# Residue replacements in a minibinder against a Perkinsus syntaxin N-terminal domain-containing protein

Target sequence: MMNNDDDDIDGVRKMIDEAVMLTSSAQRDVTQFKEYVSNAPTPQDAMNRQQMLNKFTNNVSNVAKQLEDVIKRYANIKKNTTGKNDWIQYGKDEVIIIIIDIIS

Starting binder sequence: MTEADFKKLLEEFEEKVEEYRSKPGKGNVDSILLILEMLQEFADKPHEIIKKSDDSEDTIKQVLKVHILVLRGFREGHKRMREEGKKWIEKRKQ

A model of the two together, with the target as the first chain:
């Protein structure tokens, strides 16, 4: 069947894959930010850097939770249209793992 | 919020990100924190809209675009902070 919505699916898949990859990269950035805090030359600078780390960590966690919700909503849409949506479930599961790592 | 309002938010966000990429290399920590707050707000607003409406593929695409831009902004902020740390260390050596 030539006439299908695969172009639209490919576009959303690409965006989800990129968002998941960026979320994973942002989690690695949180880990690196902890070293930045450890390298502070004074106690006052350490406190300022800790505040930045807290804000950065919360921002990444919040956007990751929003992304998980968006992926879940997309999966529900595609459940009704019948098709292969294993990649959508994989993306959602990967984000969940990232959120768990951030919280712990 | 209308589709026109959503498009305008995306344009403002892209302008702020580009301004940050071209200028924040001056090392102002307060500017970086301000941009991080703005990025979070840009992610929150579209997500609140999708929570209150029927899901549509077009709306999901728009929110994904915002999330991608916001995540790129977070990563750029981290890179800028690391560059400031490196410059500080190099100055101590000299």
């Amino acid at each position: 069947m030539m006439n299908n919505d695969d172009d639209d699916i490919d576009g959303v898949r690409k965006m989800i894959d990129e968002a998941v990859m960026l979320t994973s990269s942002a989690q690695r950035d949180v880990t690196q930010f902890k070293e930045y805090v450890s390298n502070a030359p004074t106690p006052q600078d350490a406190m300022n850097r800790q505040q930045m780390l807290n804000k950065f960590t919360n921002n990444v966690s919040n956007v990751a939770k929003q992304l998980e919700d968006v992926i879940k909503r997309y999966a529900n849409i595609k459940k009704n249209t019948t098709g292969k949506n294993d990649w959508i479930q994989y993306g959602k599961d990967e984000v969940i793992i990232i959120i768990i790592d951030i919280i712990s | 919020m209308t589709e026109a309002d959503f498009k305008k938010l995306l344009e403002e966000f892209e302008e702020k990100v580009e301004e940050y990429r071209s200028k924040p290399g001056k090392g102002n920590v307060d500017s970086i924190l301000l941009i991080l707050e703005m990025l979070q707000e840009f992610a929150d607003k579209p997500h609140e809209i999708i929570k209150k409406s029927d899901d549509s593929e077009d709306t999901i695409k728009q929110v994904l675009k915002v999330h991608i831009l916001v995540l790129r902004g977070f990563r750029e902020g981290h890179k800028r902070m690391r560059e400031e740390g490196k410059k500080w260390i190099e100055k101590r050596k000299q």

The site on this Perkinsus protein was a largely helical surface, with hydrophobic residues such as Met15, Leu22, Phe56, Val63 and Val70 among polar ones such as Asp29, Asn59, Gln66 and Arg73. The 94-residue binder met it with helices 2 and 3 and their connecting loop. All structures and outcomes came from computational prediction, with no assay behind them.

Each candidate was compared with the parent sequence, the best design up to that point, and its replacements were carried forward only where stated.

## Leucine 71 to tyrosine

With tyrosine at position 71, the candidate was expected to bind about as well as the parent sequence. On helix 3, the ring kept leucine's contacts with target Leu22 and Val63, traded Ala19 for Ala26 and hydrogen-bonded to Thr23 and the Ala64 backbone.

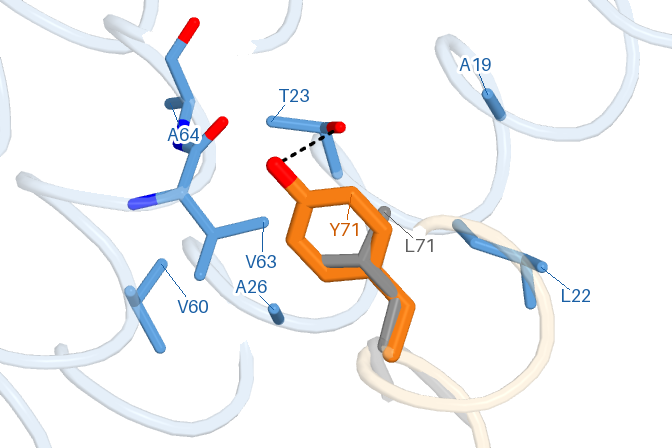
Leucine 71 to tyrosine near target Leu22, Thr23 and Val63, with the old side chain gray, the new one orange and target residues blue. Only one of the repeated predictions is pictured each time, with dashes for its possible hydrogen bonds; only those that persist from model to model count as bonds in the text.

## Phenylalanine 74 to histidine

Histidine at position 74 left predicted binding essentially unchanged. This helix 3 residue lost target Val60 and Val63 but gained a hydrogen bond to Asn59, which may have compensated.

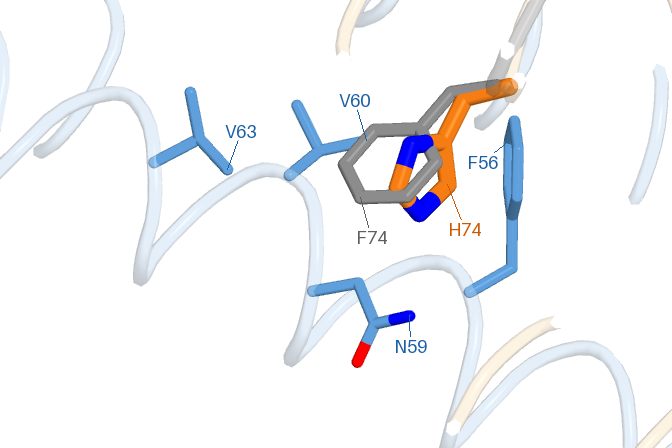
Phenylalanine 74 to histidine, with target Phe56, Asn59, Val60 and Val63.

## Leucine 33 to isoleucine, glutamate 37 to arginine, aspartate 44 to leucine and valine 70 to alanine

This candidate was expected to be a much weaker binder. On helix 2, position 33 lost target Met52, Arg37 put like charge beside the former salt-bridge partner Lys55, and Leu44 gave up hydrogen bonds to target Asn62 and Gln66. Binder Val70 had made little contact. No single replacement could be blamed.

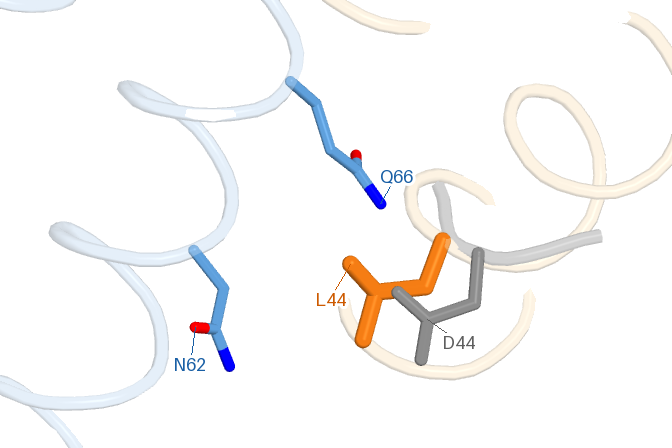
Aspartate 44 to leucine, with target Asn62 and Gln66.

## Valine 29 to tyrosine

Tyrosine at position 29 made no appreciable difference to expected binding. Valine, on helix 2, had touched only target Met52, whereas tyrosine added hydrogen bonds to Tyr36, Asp45 and Arg49. Polar contacts lost elsewhere may have offset these.

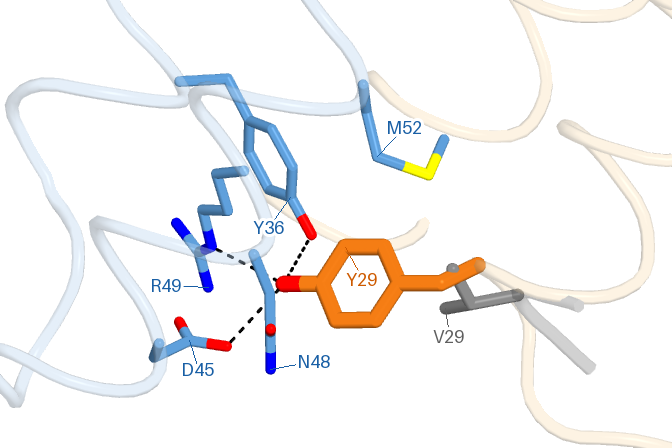
Valine 29 to tyrosine, with target Tyr36, Asp45, Arg49 and Met52.

## Isoleucine 50 to valine, leucine 64 to methionine, arginine 72 to alanine and arginine 82 to lysine

Together, these replacements were expected to give a comparable binder. Val50 only grazed target Arg73, and Ala72 lost the salt bridge to target Glu18. However, Met64 preserved hydrophobic contact with target Met15 and Val70, and Lys82 hydrogen-bonded to target Gln32.

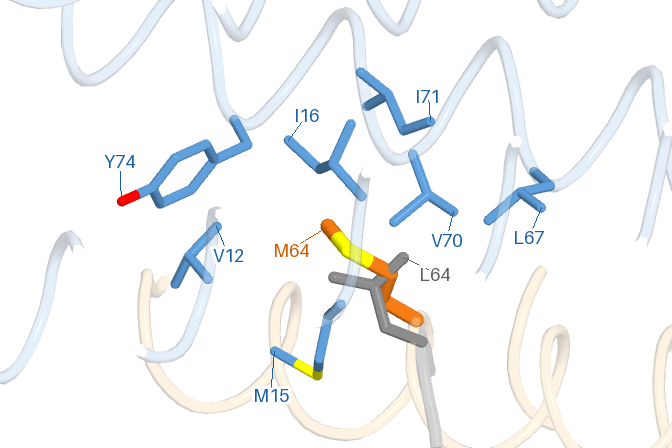
Leucine 64 to methionine, with target Met15, Val70 and Ile71.

## Histidine 78 to phenylalanine

Predicted binding held level with phenylalanine at position 78. The helix 3 side chain lost its hydrogen bonds to target Asp29 but reached Phe56, suggesting an even exchange of polar for hydrophobic contact.

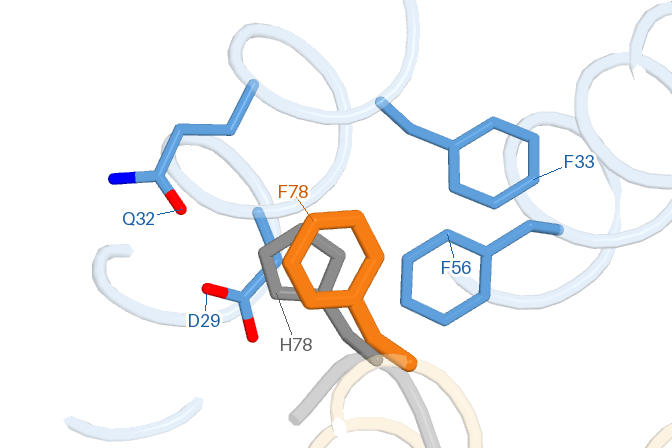
Histidine 78 to phenylalanine, with target Asp29, Phe33 and Phe56.

## Arginine 75 to leucine

The Leu75 candidate was expected to match the parent sequence. Leucine lay against target Ser25 and Ala26 without arginine's salt bridge to Asp29. Binder Arg82, further along helix 3, took up that pairing and perhaps covered the loss.

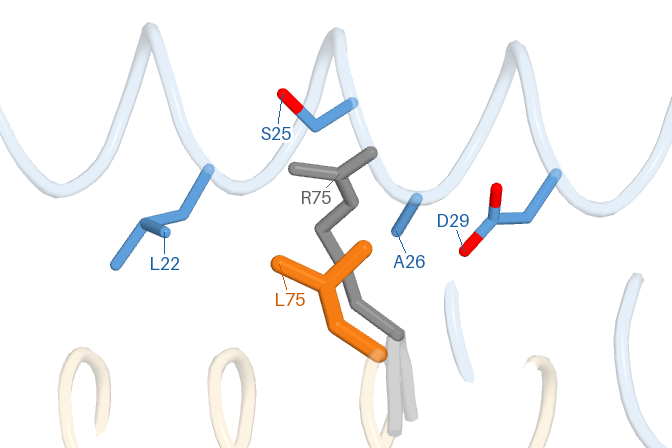
Arginine 75 to leucine, with target Ser25, Ala26 and Asp29.

## Valine 29 to threonine, aspartate 44 to histidine, aspartate 55 to asparagine and arginine 82 to valine

A weaker binder was expected from this combination. In the loop, neutral Asn55 made a hydrogen bond to target Arg73 in place of a salt bridge. His44 lacked the hydrogen bonds to target Asn62 and Gln66, while binder Thr29 and Val82 had no stable contacts. The polar losses plausibly mattered, though neither was tested alone.

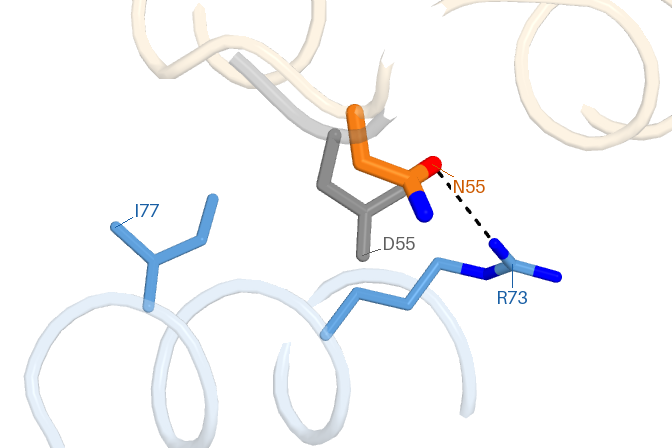
Aspartate 55 to asparagine, with target Arg73 and Ile77.

## Glutamine 40 to glutamate

The Glu40 candidate was expected to be a stronger binder and became the parent sequence. Glutamine, on helix 2, had rested against target Asn59 and Asn62. Glutamate, similar in size but negatively charged, formed a salt bridge with target Lys55 and a hydrogen bond with Asn59. These gains apparently helped outweigh the loss of binder Glu37's bridge to Lys55 and of some packing against target Met52.

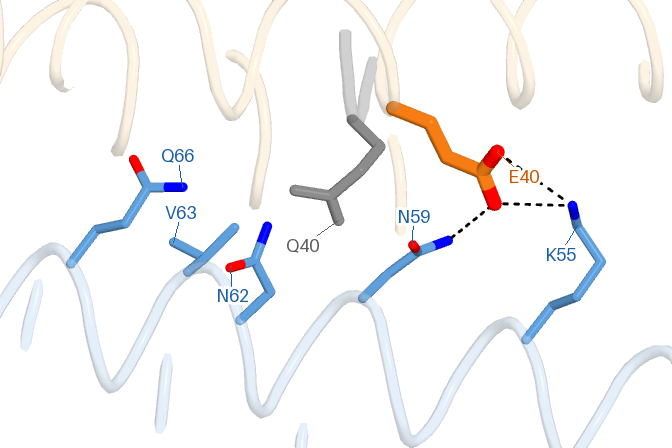
Glutamine 40 to glutamate, with target Lys55, Asn59 and Asn62.

## Alanine 43 to leucine

Leucine at position 43 was expected to neither strengthen nor weaken binding. The helix 2 backbone kept its hydrogen bond to target Gln66, and the larger side chain reached Asn62 and Val63 without evident benefit.

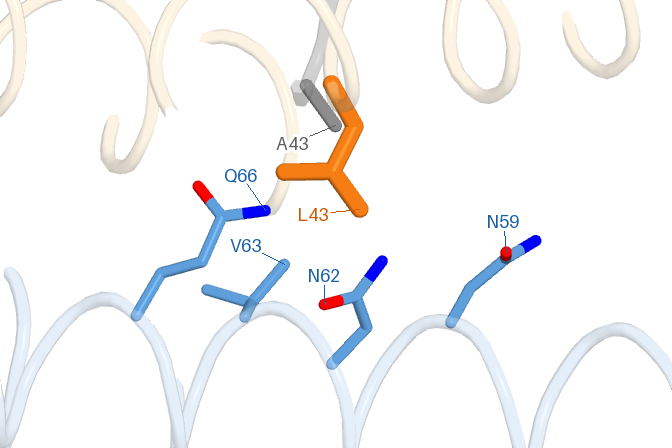
Alanine 43 to leucine, with target Asn62, Val63 and Gln66.

## Leucine 71 to arginine

Arginine at position 71 was expected to make a far weaker binder. It still touched target Leu22 and Val63 but lost Thr23, and binder Ile68 and Arg72 lost contact with Leu22. Since bulky, neutral tyrosine had been tolerated earlier, placing a charge in this hydrophobic patch was the likely cost.

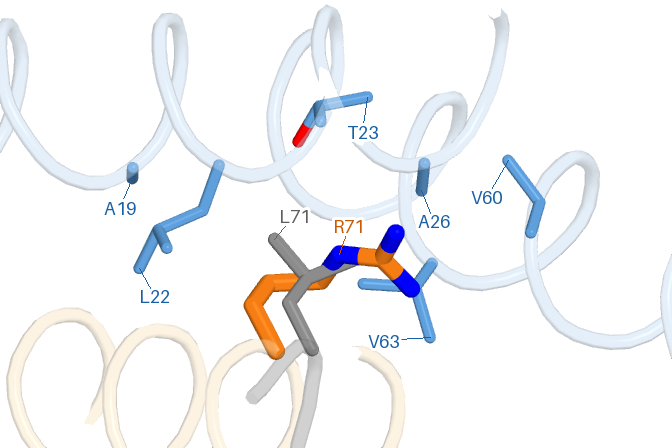
Leucine 71 to arginine, with target Leu22, Thr23 and Val63.

## Proline 46 to phenylalanine, aspartate 54 to lysine, methionine 81 to valine and tryptophan 88 to glutamate

This candidate was expected to be a stronger binder, and all four replacements joined Glu40 in the parent sequence. On helix 3, position 81 exchanged target Tyr36 and Met52 for the aromatic pair Phe33 and Phe56, while position 88 lost a glancing contact with target Pro41. Positions 46 and 54 had no stable contacts before or after. Binder Leu33 and Leu36 also gained contact with target Phe56, so better packing there may have helped, although no replacement was isolated.

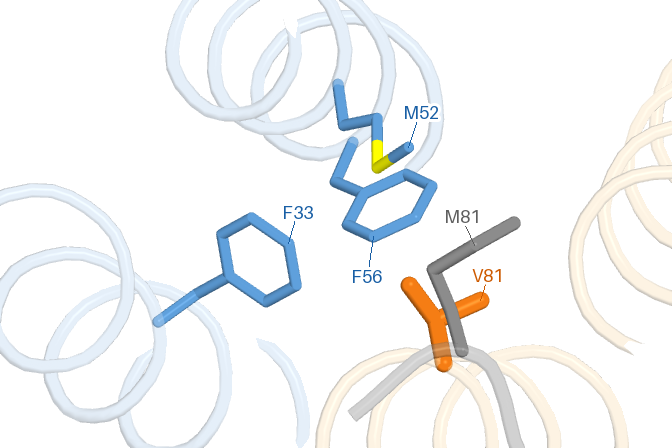
Methionine 81 to valine, with the old binder laid onto the new pose beside target Phe33, Met52 and Phe56.

## Leucine 71 to arginine in the updated parent sequence

Arg71 was again expected to give a much weaker binder. Contact with target Thr23 disappeared, the binder shifted, and its Arg75 lost the salt bridge to target Asp29, consistent with a patch that accommodated charge poorly.

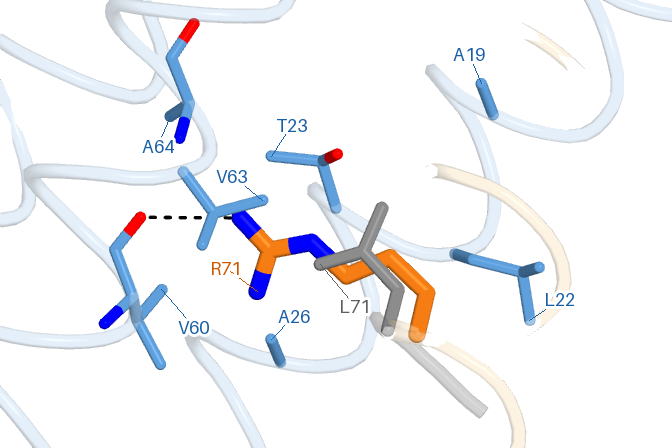
Leucine 71 to arginine, with target Ala19, Leu22, Thr23 and Val63.

## Histidine 47 to glutamate

Expected binding stayed much the same with glutamate at position 47. This helix 2 residue kept contact with target Gln66 but lost its hydrogen bond to Asp69, which appeared dispensable.

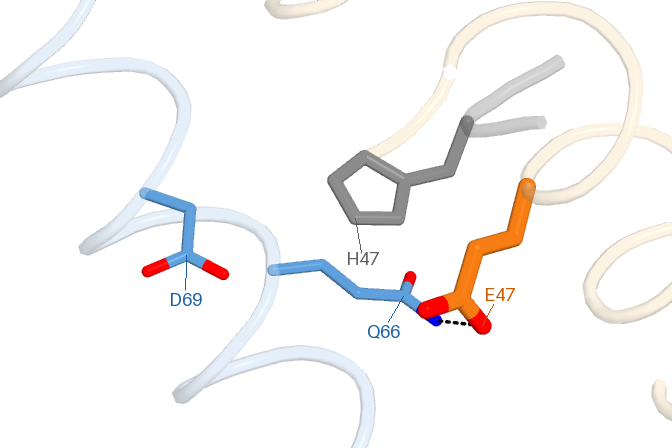
Histidine 47 to glutamate, with target Gln66 and Asp69.

## Glutamate 57 to glutamine

The Gln57 candidate was expected to be an equivalent binder. Its contact moved from target Val12 to Tyr74, suggesting that this helix 3 position did not need a charge.

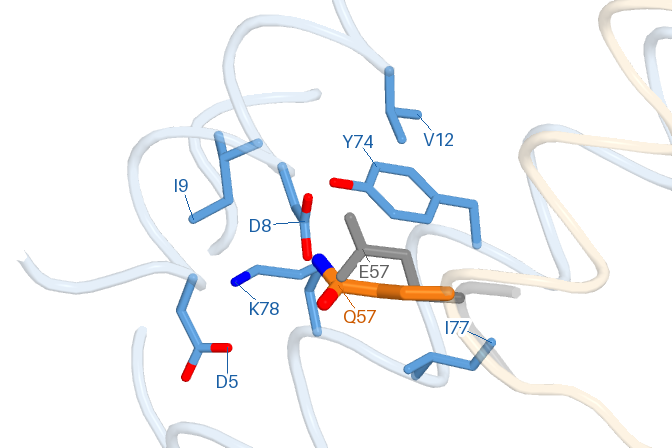
Glutamate 57 to glutamine, with target Val12 and Tyr74.

## Alanine 43 to glycine, glutamine 62 to glutamate, arginine 75 to valine and arginine 82 to aspartate

Predicted binding fell sharply with these replacements. Val75 lost the salt bridge to target Asp29, Asp82 lost contact with target Phe33 and Tyr36, and the binder moved. Unlike in the Leu75 candidate, no Arg82 remained to take over the bridge. Gly43 may also have destabilized helix 2, while position 62 had no stable contact. Their separate effects were unresolved.

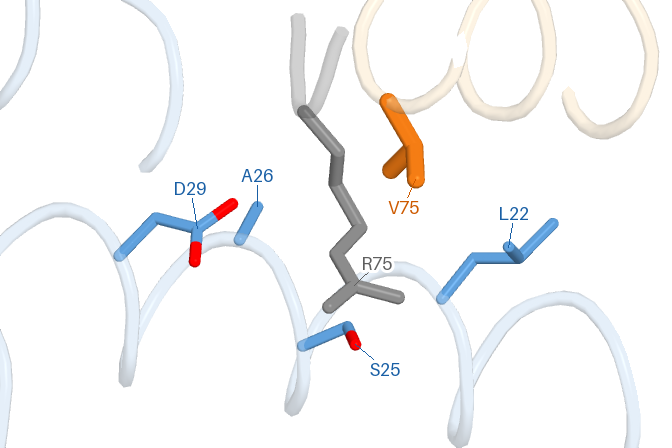
Arginine 75 to valine, with target Leu22, Ser25 and Asp29.

## Leucine 39 to tryptophan, histidine 67 to glutamine, glutamate 76 to proline and arginine 80 to valine

A far weaker binder was expected from this set. Gln67 lost histidine's contact with target Val63 and hydrogen bond to Gln66, Trp39 reached target Phe56 and Asn59, and the binder changed position. Residues 76 and 80 had no stable contacts, but proline could have disrupted helix 3. The cause could not be narrowed to one replacement.

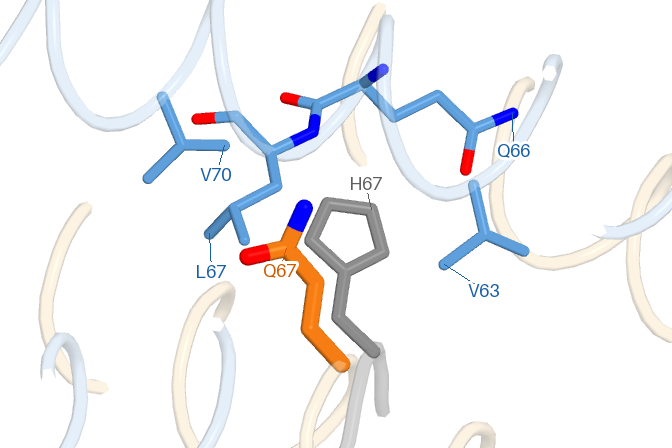
Histidine 67 to glutamine, with target Val63, Gln66 and Leu67.

## Glutamate 3 to valine

Valine at position 3 had no clear effect on predicted binding. Neither side chain at this helix 1 position made lasting contact with the target.

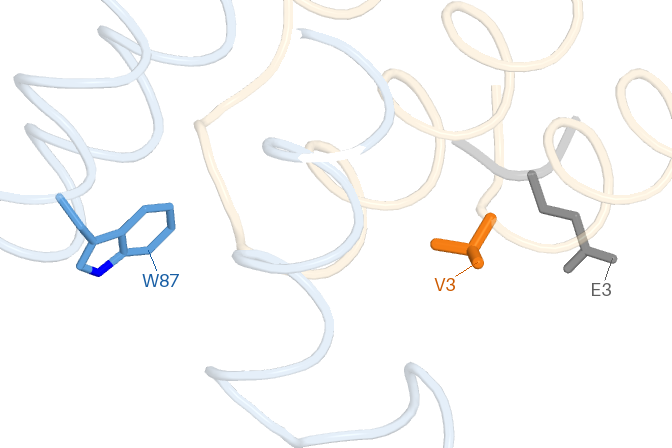
Glutamate 3 to valine, with target Trp87.

## The final design and what the target favored

The best design, whose interface was predicted with confidence, carried glutamine 40 to glutamate, proline 46 to phenylalanine, aspartate 54 to lysine, methionine 81 to valine and tryptophan 88 to glutamate.

Final binder sequence: MTEADFKKLLEEFEEKVEEYRSKPGKGNVDSILLILEMLEEFADKFHEIIKKSKDSEDTIKQVLKVHILVLRGFREGHKRVREEGKKEIEKRKQ

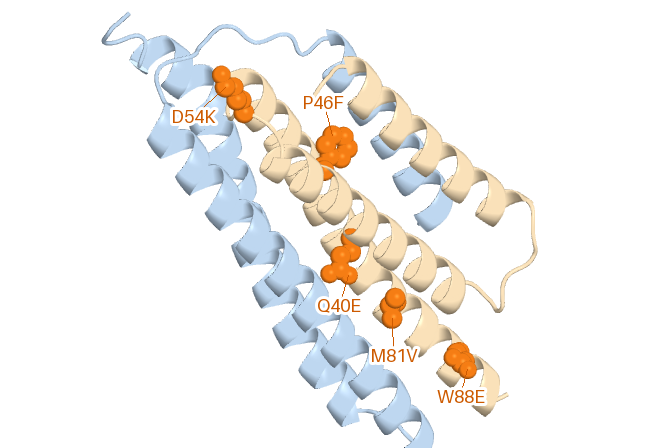
The final complex, with the target pale blue, the binder pale orange and side chains that differ from the start as orange spheres.

The predictions favored a hydrophobic face on helix 3, with Leu64, Ile68, Leu71 and Phe74 covering target Met15, Leu22 and Val63. Nonpolar binder residues at 33, 36 and 81 surrounded target Phe56. Among polar positions, glutamate at 40, beside target Asn59, had the most direct support. Combined replacements suggested, less firmly, keeping Asp44 and His67 for target Gln66, Asp55 for target Arg73, and an arginine within reach of target Asp29.

The predictions most clearly disfavored arginine at 71. Sets that put glycine or proline into the interface helices, or positive charge beside target Lys55, also fared poorly. Larger side chains at 29 and 43 added contacts without improving expected binding.